Client: The target is the DUF3006 domain-containing protein from Gemmiger: MLCSVDRITPRTVYLEDEEGRTLTVAPDQLAPGVAEGDLVRQESDNLWHTDPAATEARRARIRARLDRLNRKEP

The starting antibody Fv, numbered sequentially along each chain, is: VH: EVQLQQSGAELVKPGASVKLSCTASGFDLEKYYLHWVKQRPEQGLEWIGRIYVFLGRIRYDPKFQGKATITADTSSNSAYLQVSSLTSEDTAVYYCARTNRKISTMDYWGQGTSVTVSS VL: DIQMTQTTSSLSASLGDRVTISCRASQDVDDEVNWYQQKPDGTVKLLIYYTDNLQSGVPSRFSGSGSGTDYSLTISNLEQEDVATYFCQQYKEYPFTFGGGTKLEIK

Structure prediction before any mutation:
Amino acid sequence: MLCSVDRITPRTVYLEDEEGRTLTVAPDQLAPGVAEGDLVRQESDNLWHTDPAATEARRARIRARLDRLNRKEP
Amino acid sequence: EVQLQQSGAELVKPGASVKLSCTASGFDLEKYYLHWVKQRPEQGLEWIGRIYVFLGRIRYDPKFQGKATITADTSSNSAYLQVSSLTSEDTAVYYCARTNRKISTMDYWGQGTSVTVSS
Amino acid sequence: DIQMTQTTSSLSASLGDRVTISCRASQDVDDEVNWYQQKPDGTVKLLIYYTDNLQSGVPSRFSGSGSGTDYSLTISNLEQEDVATYFCQQYKEYPFTFGGGTKLEIK
């Protein structure tokens, strides 16, 4: 299940799934280096790890759409 | 230096729409949650919503759903707030603010844009 | 929605004073409270996050405390630059909500 990291506090991490539902986890369930706004998956070690491939794929689609709009001239 | 620069004051008529801008410098806006906050003197501060620009994920306070539209443009490092069907209750200062990526705090705010709805 | 209440809307104090601004949440917010300063020119800055953590660059005369539903901001050794309106804010749940503000003036 792919989630985005919505809020990180010292006691609670709030994740948001693709349907906009909130899931809470403890801060020690995040793999090291996870930041607010990252896309994460729970791995076999039961930690939530950043998914850089999913993150980059969405960024690339947004960039490609903007590039097509900018190239439509003259 | 981290800054959020907002567009200039607006004087608009009831029933119209207004689109306010918020441009980031010193950081990449698409990696942050960006919030919009409304301030009326008698009502205090009201959170309108936020966008995670990178994913295009938006959340609104339900009372602003349909009234406010949050968008962003990564090529200009900017976010926008459109407020539609303007009434006197929309007269306010509108702020944008980003969230710190490690601790969920609005650590930098724009200077605010004053919107006056006048007939 | 969680309501944040600042019962004191205006407060007047002297230079060098110690002032405390209170904020009450309508339900437990698990220390997820921030404090903001709004200067007379409209500039807003974060002072305190997660109840009692001082934001970088904020003078140490600002401090926060509280738990559950009751939170406060304390300003010691009041200075002229502290003339501002102070807001608490919860981020326990959406929609995020702010207190009504406490305007501080120097007499």

Consultant: All structures and binding effects here are computed, not measured.

Client: Should heavy-chain Lys102 to Met with Ile103 to Trp be avoided?

Consultant: Yes, predicted binding drops. Both CDR-H3 positions originally just graze the target. Met102 now meets target Ile8, and Trp103 covers Thr9 and Pro10, but heavy-chain Ser104 loses its hydrogen bond to the target's Ile8 backbone. The added bulk may unsettle the loop.

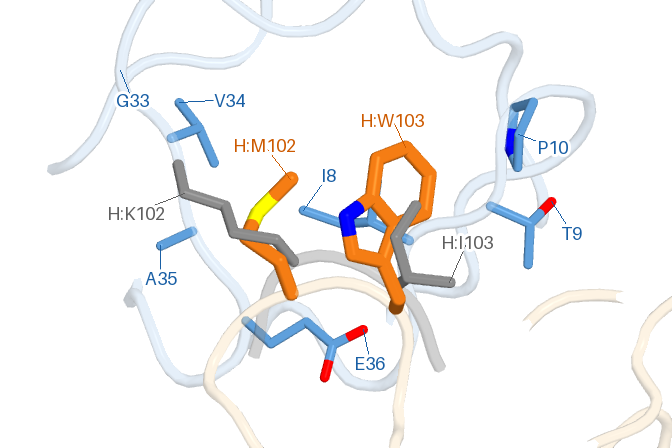
Heavy-chain Lys102 to Met and Ile103 to Trp, old side chains gray and new orange, beside target Ile8, Thr9 and Pro10 in blue. These views use one predicted model apiece and draw its polar contacts as dashes; only those that persist from model to model count as bonds in the text.

Client: Is heavy-chain Ser104 to Tyr predicted to give the better binder?

Consultant: No, a worse one. Serine sits against target Arg7 and hydrogen-bonds to Glu36 and the Ile8 backbone. Tyrosine merely leans on Glu36, probably too large for this polar niche.

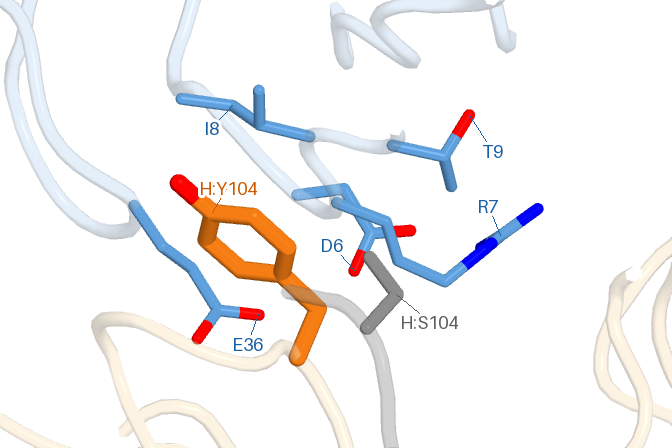
Heavy-chain Ser104 to Tyr, with target Arg7, Ile8 and Glu36.

Client: Tell me whether heavy-chain Lys31 to Pro affects binding.

Consultant: It seems to: predicted binding improves, and this becomes the reference. The CDR-H1 lysine hardly reaches target Glu36, whereas proline rests on Arg58. Heavy-chain Asp28 gains a salt bridge to target Arg65, although CDR-H2 loses some contacts. Shedding positive charge may suit this arginine-rich helix.

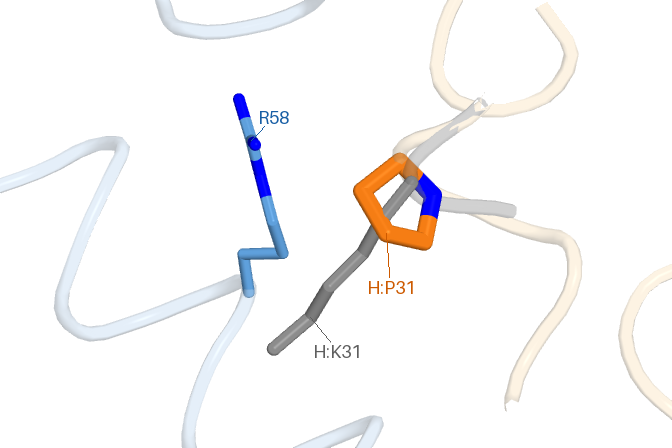
Heavy-chain Lys31 to Pro, overlaid beside target Arg58.

Client: Does heavy-chain Arg57 to Leu with light-chain Tyr50 to His improve binding?

Consultant: No, it is predicted to be far worse. In the reference, heavy-chain Arg57 hydrogen-bonds to the target's Asp17 backbone, while light-chain Tyr50 covers target Thr9 and Pro10 and bonds to Arg11. The variant has no reliable pose, so the cause is unclear.

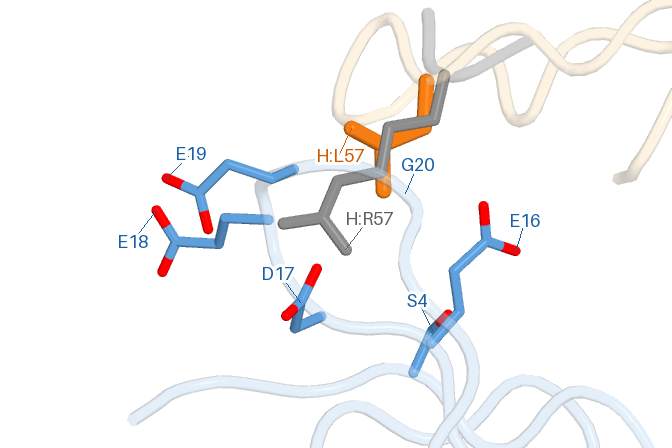
Heavy-chain Arg57 to Leu, near target Asp17 and Glu18.

Client: Say whether heavy-chain Lys102 to Gly with light-chain Glu32 to Val hurts or helps.

Consultant: It hurts predicted binding. Heavy-chain Lys102 has little contact to lose, but neighboring Arg101 stops pressing against target Ala35 and Glu36. Light-chain Val32 still touches target Thr9, yet cannot make glutamate's hydrogen bond to Tyr14. Either loss could matter.

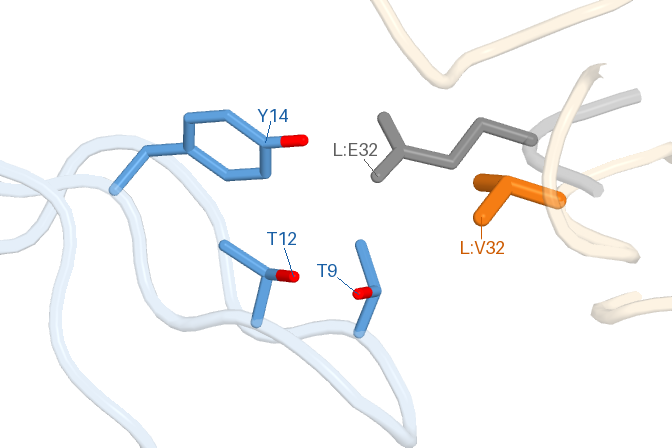
Light-chain Glu32 to Val, with target Thr9 and Tyr14.

Client: Explain what heavy-chain Phe54 to Gly with light-chain Tyr50 to His does.

Consultant: It enhances predicted binding, and both changes enter the reference. Glycine gives up the ring's contact with target Leu39 and most of that with Arg58, while histidine keeps only Pro10. Meanwhile, heavy-chain Glu30 gains a salt bridge to target Arg58. Removing the ring may make room for that, though neither change is isolated.

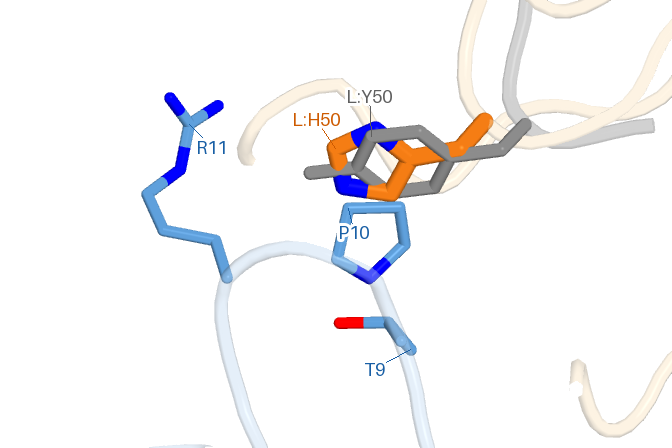
Light-chain Tyr50 to His, with target Thr9, Pro10 and Arg11.

Client: Should heavy-chain Glu30 to Ile with Arg59 to Leu be avoided?

Consultant: Yes, predicted binding drops sharply, leaving no trustworthy pose. Heavy-chain Glu30 pairs with target Arg58, Arg61 and Arg65, and heavy-chain Arg59 with target Glu16. Hydrophobic replacements cannot form these salt bridges, a plausible cause.

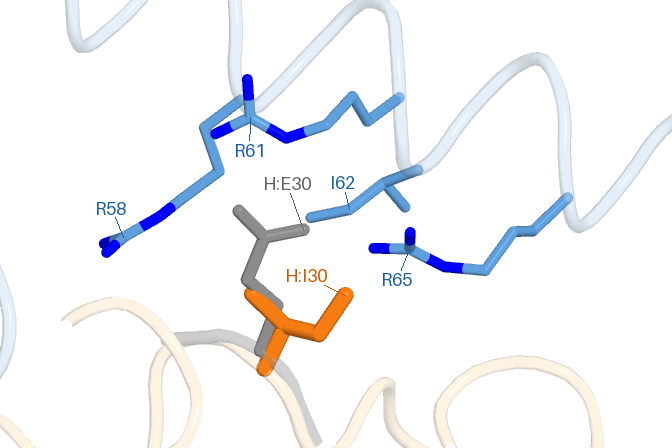
Heavy-chain Glu30 to Ile, overlaid on the earlier pose near target Arg58, Arg61 and Arg65.

Client: Is heavy-chain Tyr52 to Asn with Arg57 to Leu predicted to be the better binder?

Consultant: Yes, and it becomes the reference. These CDR-H2 changes surrender hydrogen bonds, tyrosine's to target Gly37 and Arg58, and arginine's to Ser4 and Asp17, leaving only glancing contact. However, heavy-chain Leu55 gains target Gly37, and heavy-chain Glu30 switches to target Arg63, so smaller residues may allow a better seating. Leu57 and light-chain His50 now coexist, suggesting that their earlier poor showing depends on context.

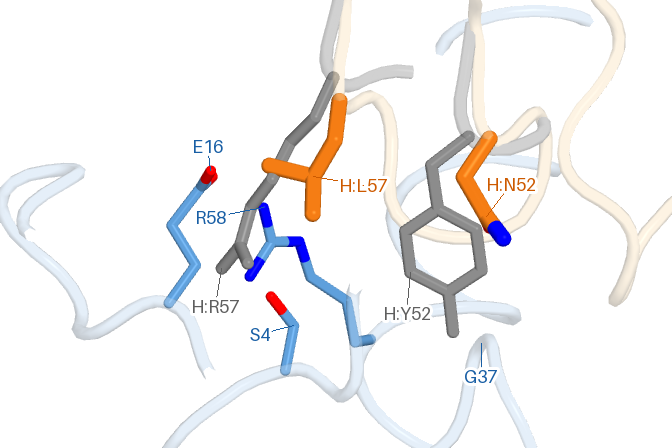
Heavy-chain Tyr52 to Asn and Arg57 to Leu, overlaid near target Ser4, Gly37 and Arg58.

Client: Tell me whether heavy-chain Ser104 to Lys affects binding.

Consultant: It seems to: predicted binding weakens greatly, and no dependable pose emerges. Serine nestles against target Arg7, hydrogen-bonded to Ile8 and Glu36. Lysine could in principle pair with that glutamate but, like tyrosine, is probably too big.

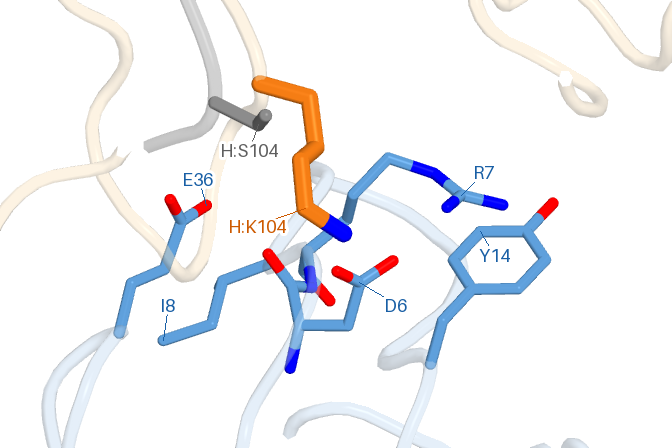
Heavy-chain Ser104 to Lys, overlaid on the earlier pose among target Arg7, Ile8 and Glu36.

Client: Does heavy-chain Arg50 to Tyr with light-chain Glu32 to Ile improve binding?

Consultant: No, predicted binding is much worse. Heavy-chain Arg50 bridges target Asp6 and Glu16, whereas tyrosine only brushes Asp6. Light-chain Ile32, like valine, touches target Thr9 and forfeits the Tyr14 hydrogen bond. Both sites appear to prefer their charged residues.

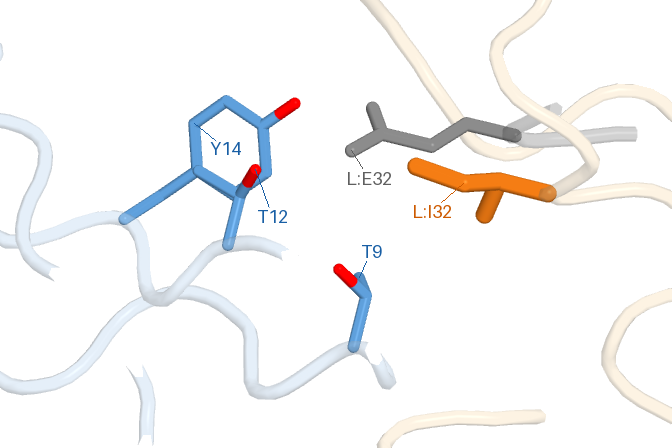
Light-chain Glu32 to Ile, with target Thr9 and Tyr14.

Client: Say whether heavy-chain Leu55 to Met with light-chain Lys92 to Arg hurts or helps.

Consultant: It hurts, by prediction. Leucine fits against target Gly37, Leu39 and Arg58, with a backbone hydrogen bond to the last; methionine retains only Leu39. Light-chain Arg92 keeps its backbone bond to target Arg7 and adds a bond to Tyr14, so methionine is the likelier culprit.

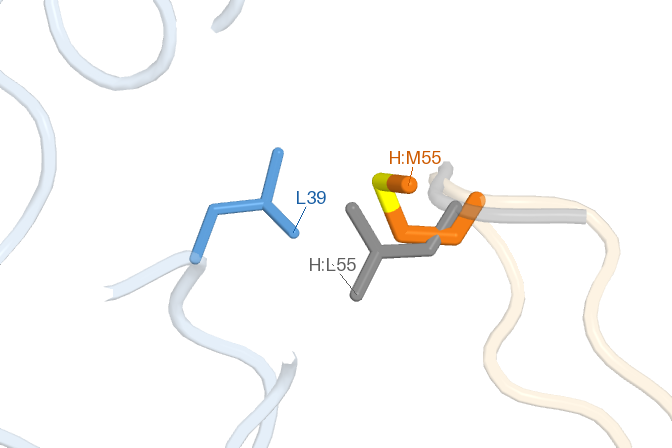
Heavy-chain Leu55 to Met, overlaid beside target Leu39.

Client: Explain what heavy-chain Arg101 to Tyr does.

Consultant: It severely impairs predicted binding, with no credible pose. This arginine lies along target Ala35 and Glu36, hydrogen-bonds to the Glu36 backbone and forms a salt bridge with Asp38. Despite nearby target Arg59, the acidic patch apparently needs its positive charge.

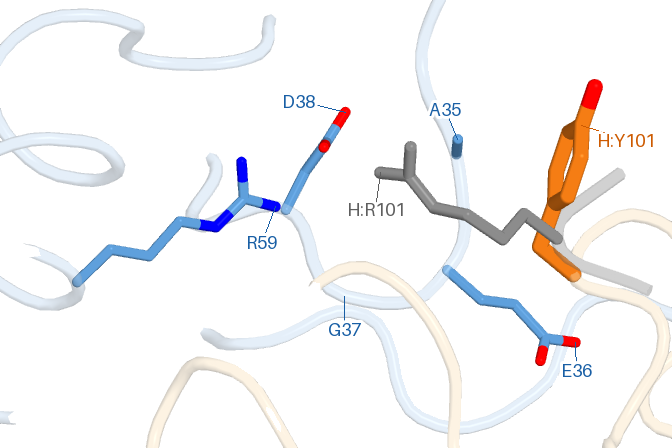
Heavy-chain Arg101 to Tyr, overlaid on the earlier pose near target Ala35, Glu36 and Asp38.

Client: Should heavy-chain Leu55 to Tyr be avoided?

Consultant: Yes, predicted binding falls steeply. Tyrosine still reaches target Leu39 and Arg58 but loses Gly37, and heavy-chain Glu30 loses its salt bridge to target Arg63. The larger ring probably shifts the binder against the helix.

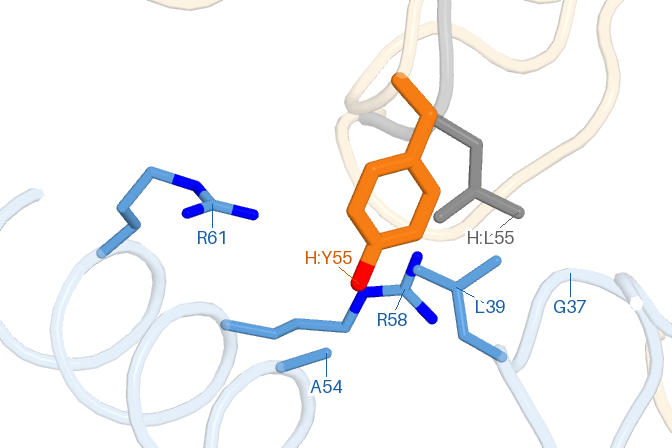
Heavy-chain Leu55 to Tyr, overlaid near target Gly37, Leu39 and Arg58.

Client: Is heavy-chain Gly56 to Pro with light-chain Tyr94 to Phe predicted to be better?

Consultant: No, far worse. Proline firms up glycine's faint contact with target Ile62, but heavy-chain Leu55 leaves target Gly37. Light-chain Phe94 touches target Asp6 and Arg7, yet lacks the hydroxyl that bonds to Asp6. A constrained loop, the missing bond or both could be responsible.

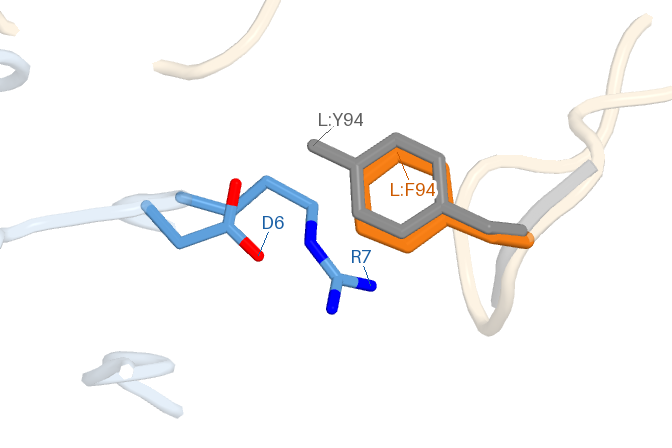
Light-chain Tyr94 to Phe, with target Asp6 and Arg7.

Client: Tell me whether heavy-chain Glu30 to Pro with light-chain Lys92 to Gly affects binding.

Consultant: It doesn't appear to in the predictions, so the reference stays. Proline drops the salt bridge to target Arg63, and glycine the backbone bond to Arg7. New heavy-chain contacts may compensate: Pro31 meets target Arg59, and the Ala72 backbone bonds to target Asn70.

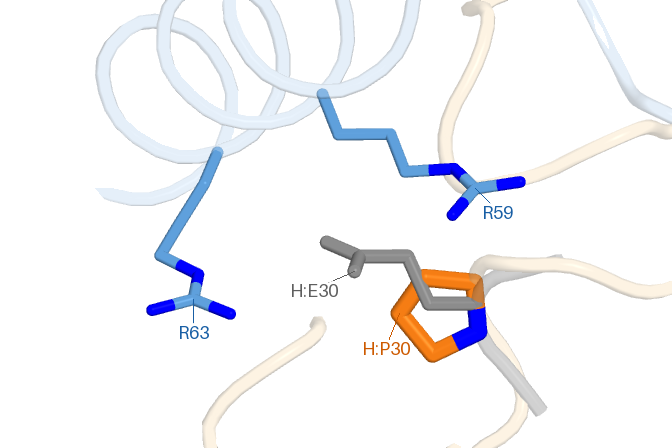
Heavy-chain Glu30 to Pro, near target Arg59 and Arg63.

Client: Does heavy-chain Leu55 to Phe with light-chain Tyr91 to Asn improve binding?

Consultant: No, it is predicted to be much worse. Phenylalanine adds target Thr55 and Arg59 but, like methionine and tyrosine, loses Gly37. Light-chain Asn91 keeps the backbone bond to target Arg7 without the ring's contact with Thr9. Both may contribute.

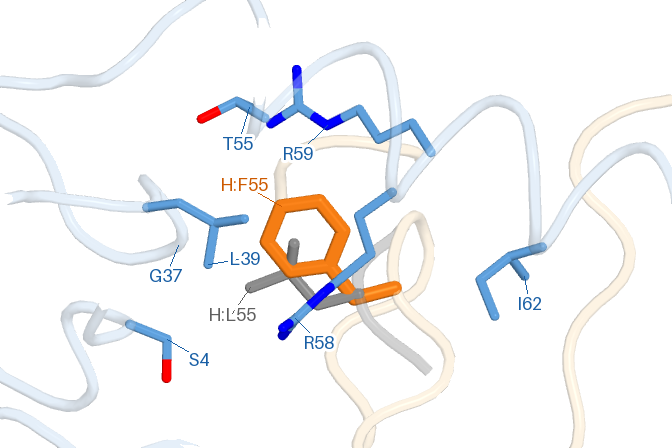
Heavy-chain Leu55 to Phe, with target Gly37, Leu39, Thr55, Arg58 and Arg59.

Client: Say whether heavy-chain Gly56 to Met hurts or helps.

Consultant: Neither; predicted binding is comparable, and the reference stands. Glycine only skims target Ile62, while methionine lies across Ile62 and Leu66. That looks like a good hydrophobic match, and the contacts don't explain the lack of benefit.

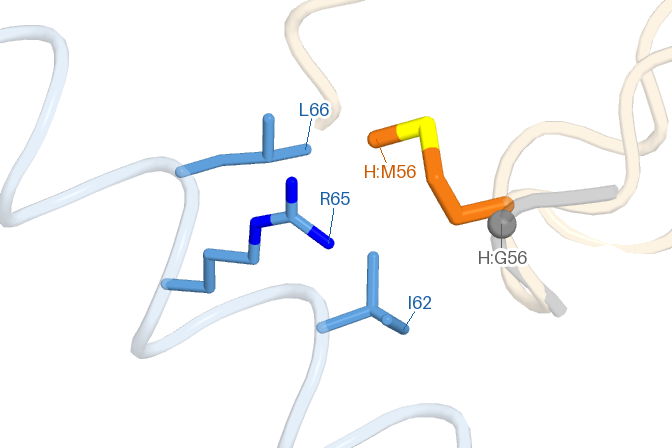
Heavy-chain Gly56 to Met, with target Ile62 and Leu66.

Client: Explain what heavy-chain Gly54 to Tyr with Leu57 to Lys does.

Consultant: It impairs predicted binding. Both positions go from marginal to substantial contact: tyrosine meets target Leu39, Arg58 and Arg61, and lysine bonds to Ser4 and Glu16. But heavy-chain Arg50 loses its salt bridge to target Glu16, so the new contacts may displace better ones.

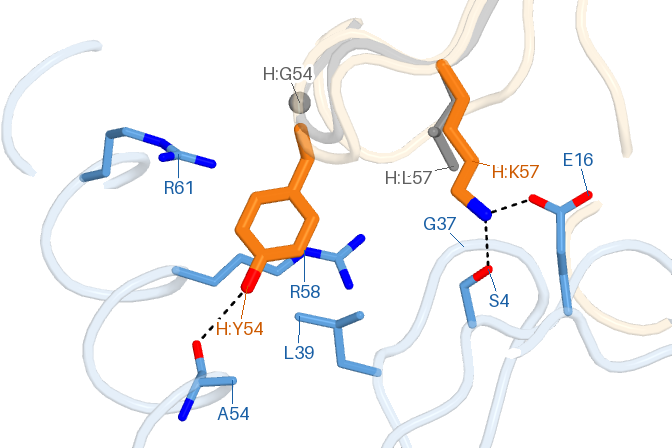
Heavy-chain Gly54 to Tyr and Leu57 to Lys, overlaid near target Ser4, Glu16, Leu39 and Arg58.

Client: Which design is best overall, and what does this target want?

Consultant: The reference, carrying heavy-chain Lys31 to Pro, Tyr52 to Asn, Phe54 to Gly and Arg57 to Leu, plus light-chain Tyr50 to His, is predicted to bind far better than the start: VH: EVQLQQSGAELVKPGASVKLSCTASGFDLEPYYLHWVKQRPEQGLEWIGRINVGLGLIRYDPKFQGKATITADTSSNSAYLQVSSLTSEDTAVYYCARTNRKISTMDYWGQGTSVTVSS VL: DIQMTQTTSSLSASLGDRVTISCRASQDVDDEVNWYQQKPDGTVKLLIYHTDNLQSGVPSRFSGSGSGTDYSLTISNLEQEDVATYFCQQYKEYPFTFGGGTKLEIK

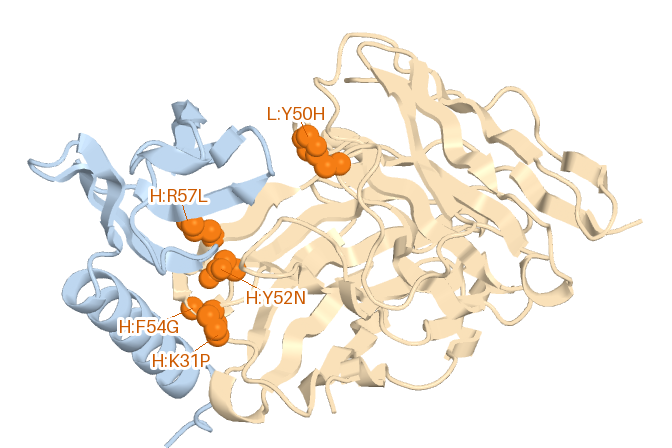
The final complex, target pale blue and binder pale orange, with changed side chains as orange spheres.

Consultant: The predictions favor heavy-chain arginines facing the target's acids: position 101 at Asp38 and, on evidence from paired changes, 50 and 59 at Asp6 and Glu16. They favor a small polar serine at heavy-chain 104, between target Ile8 and Glu36, and leucine at heavy-chain 55, against target Gly37, Leu39 and Arg58. Heavy-chain 31 does better as proline than lysine, and 52, 54 and 57 seem to prefer modest, uncharged residues.

On the light chain, again judging from paired changes, they favor keeping Glu32 for target Tyr14, Tyr94 for target Asp6 and Tyr91 for target Thr9. Avoid large residues at heavy-chain 104, aromatic rings at 55 and uncharged replacements for the anchoring arginines, and don't assume that more contact means stronger predicted binding.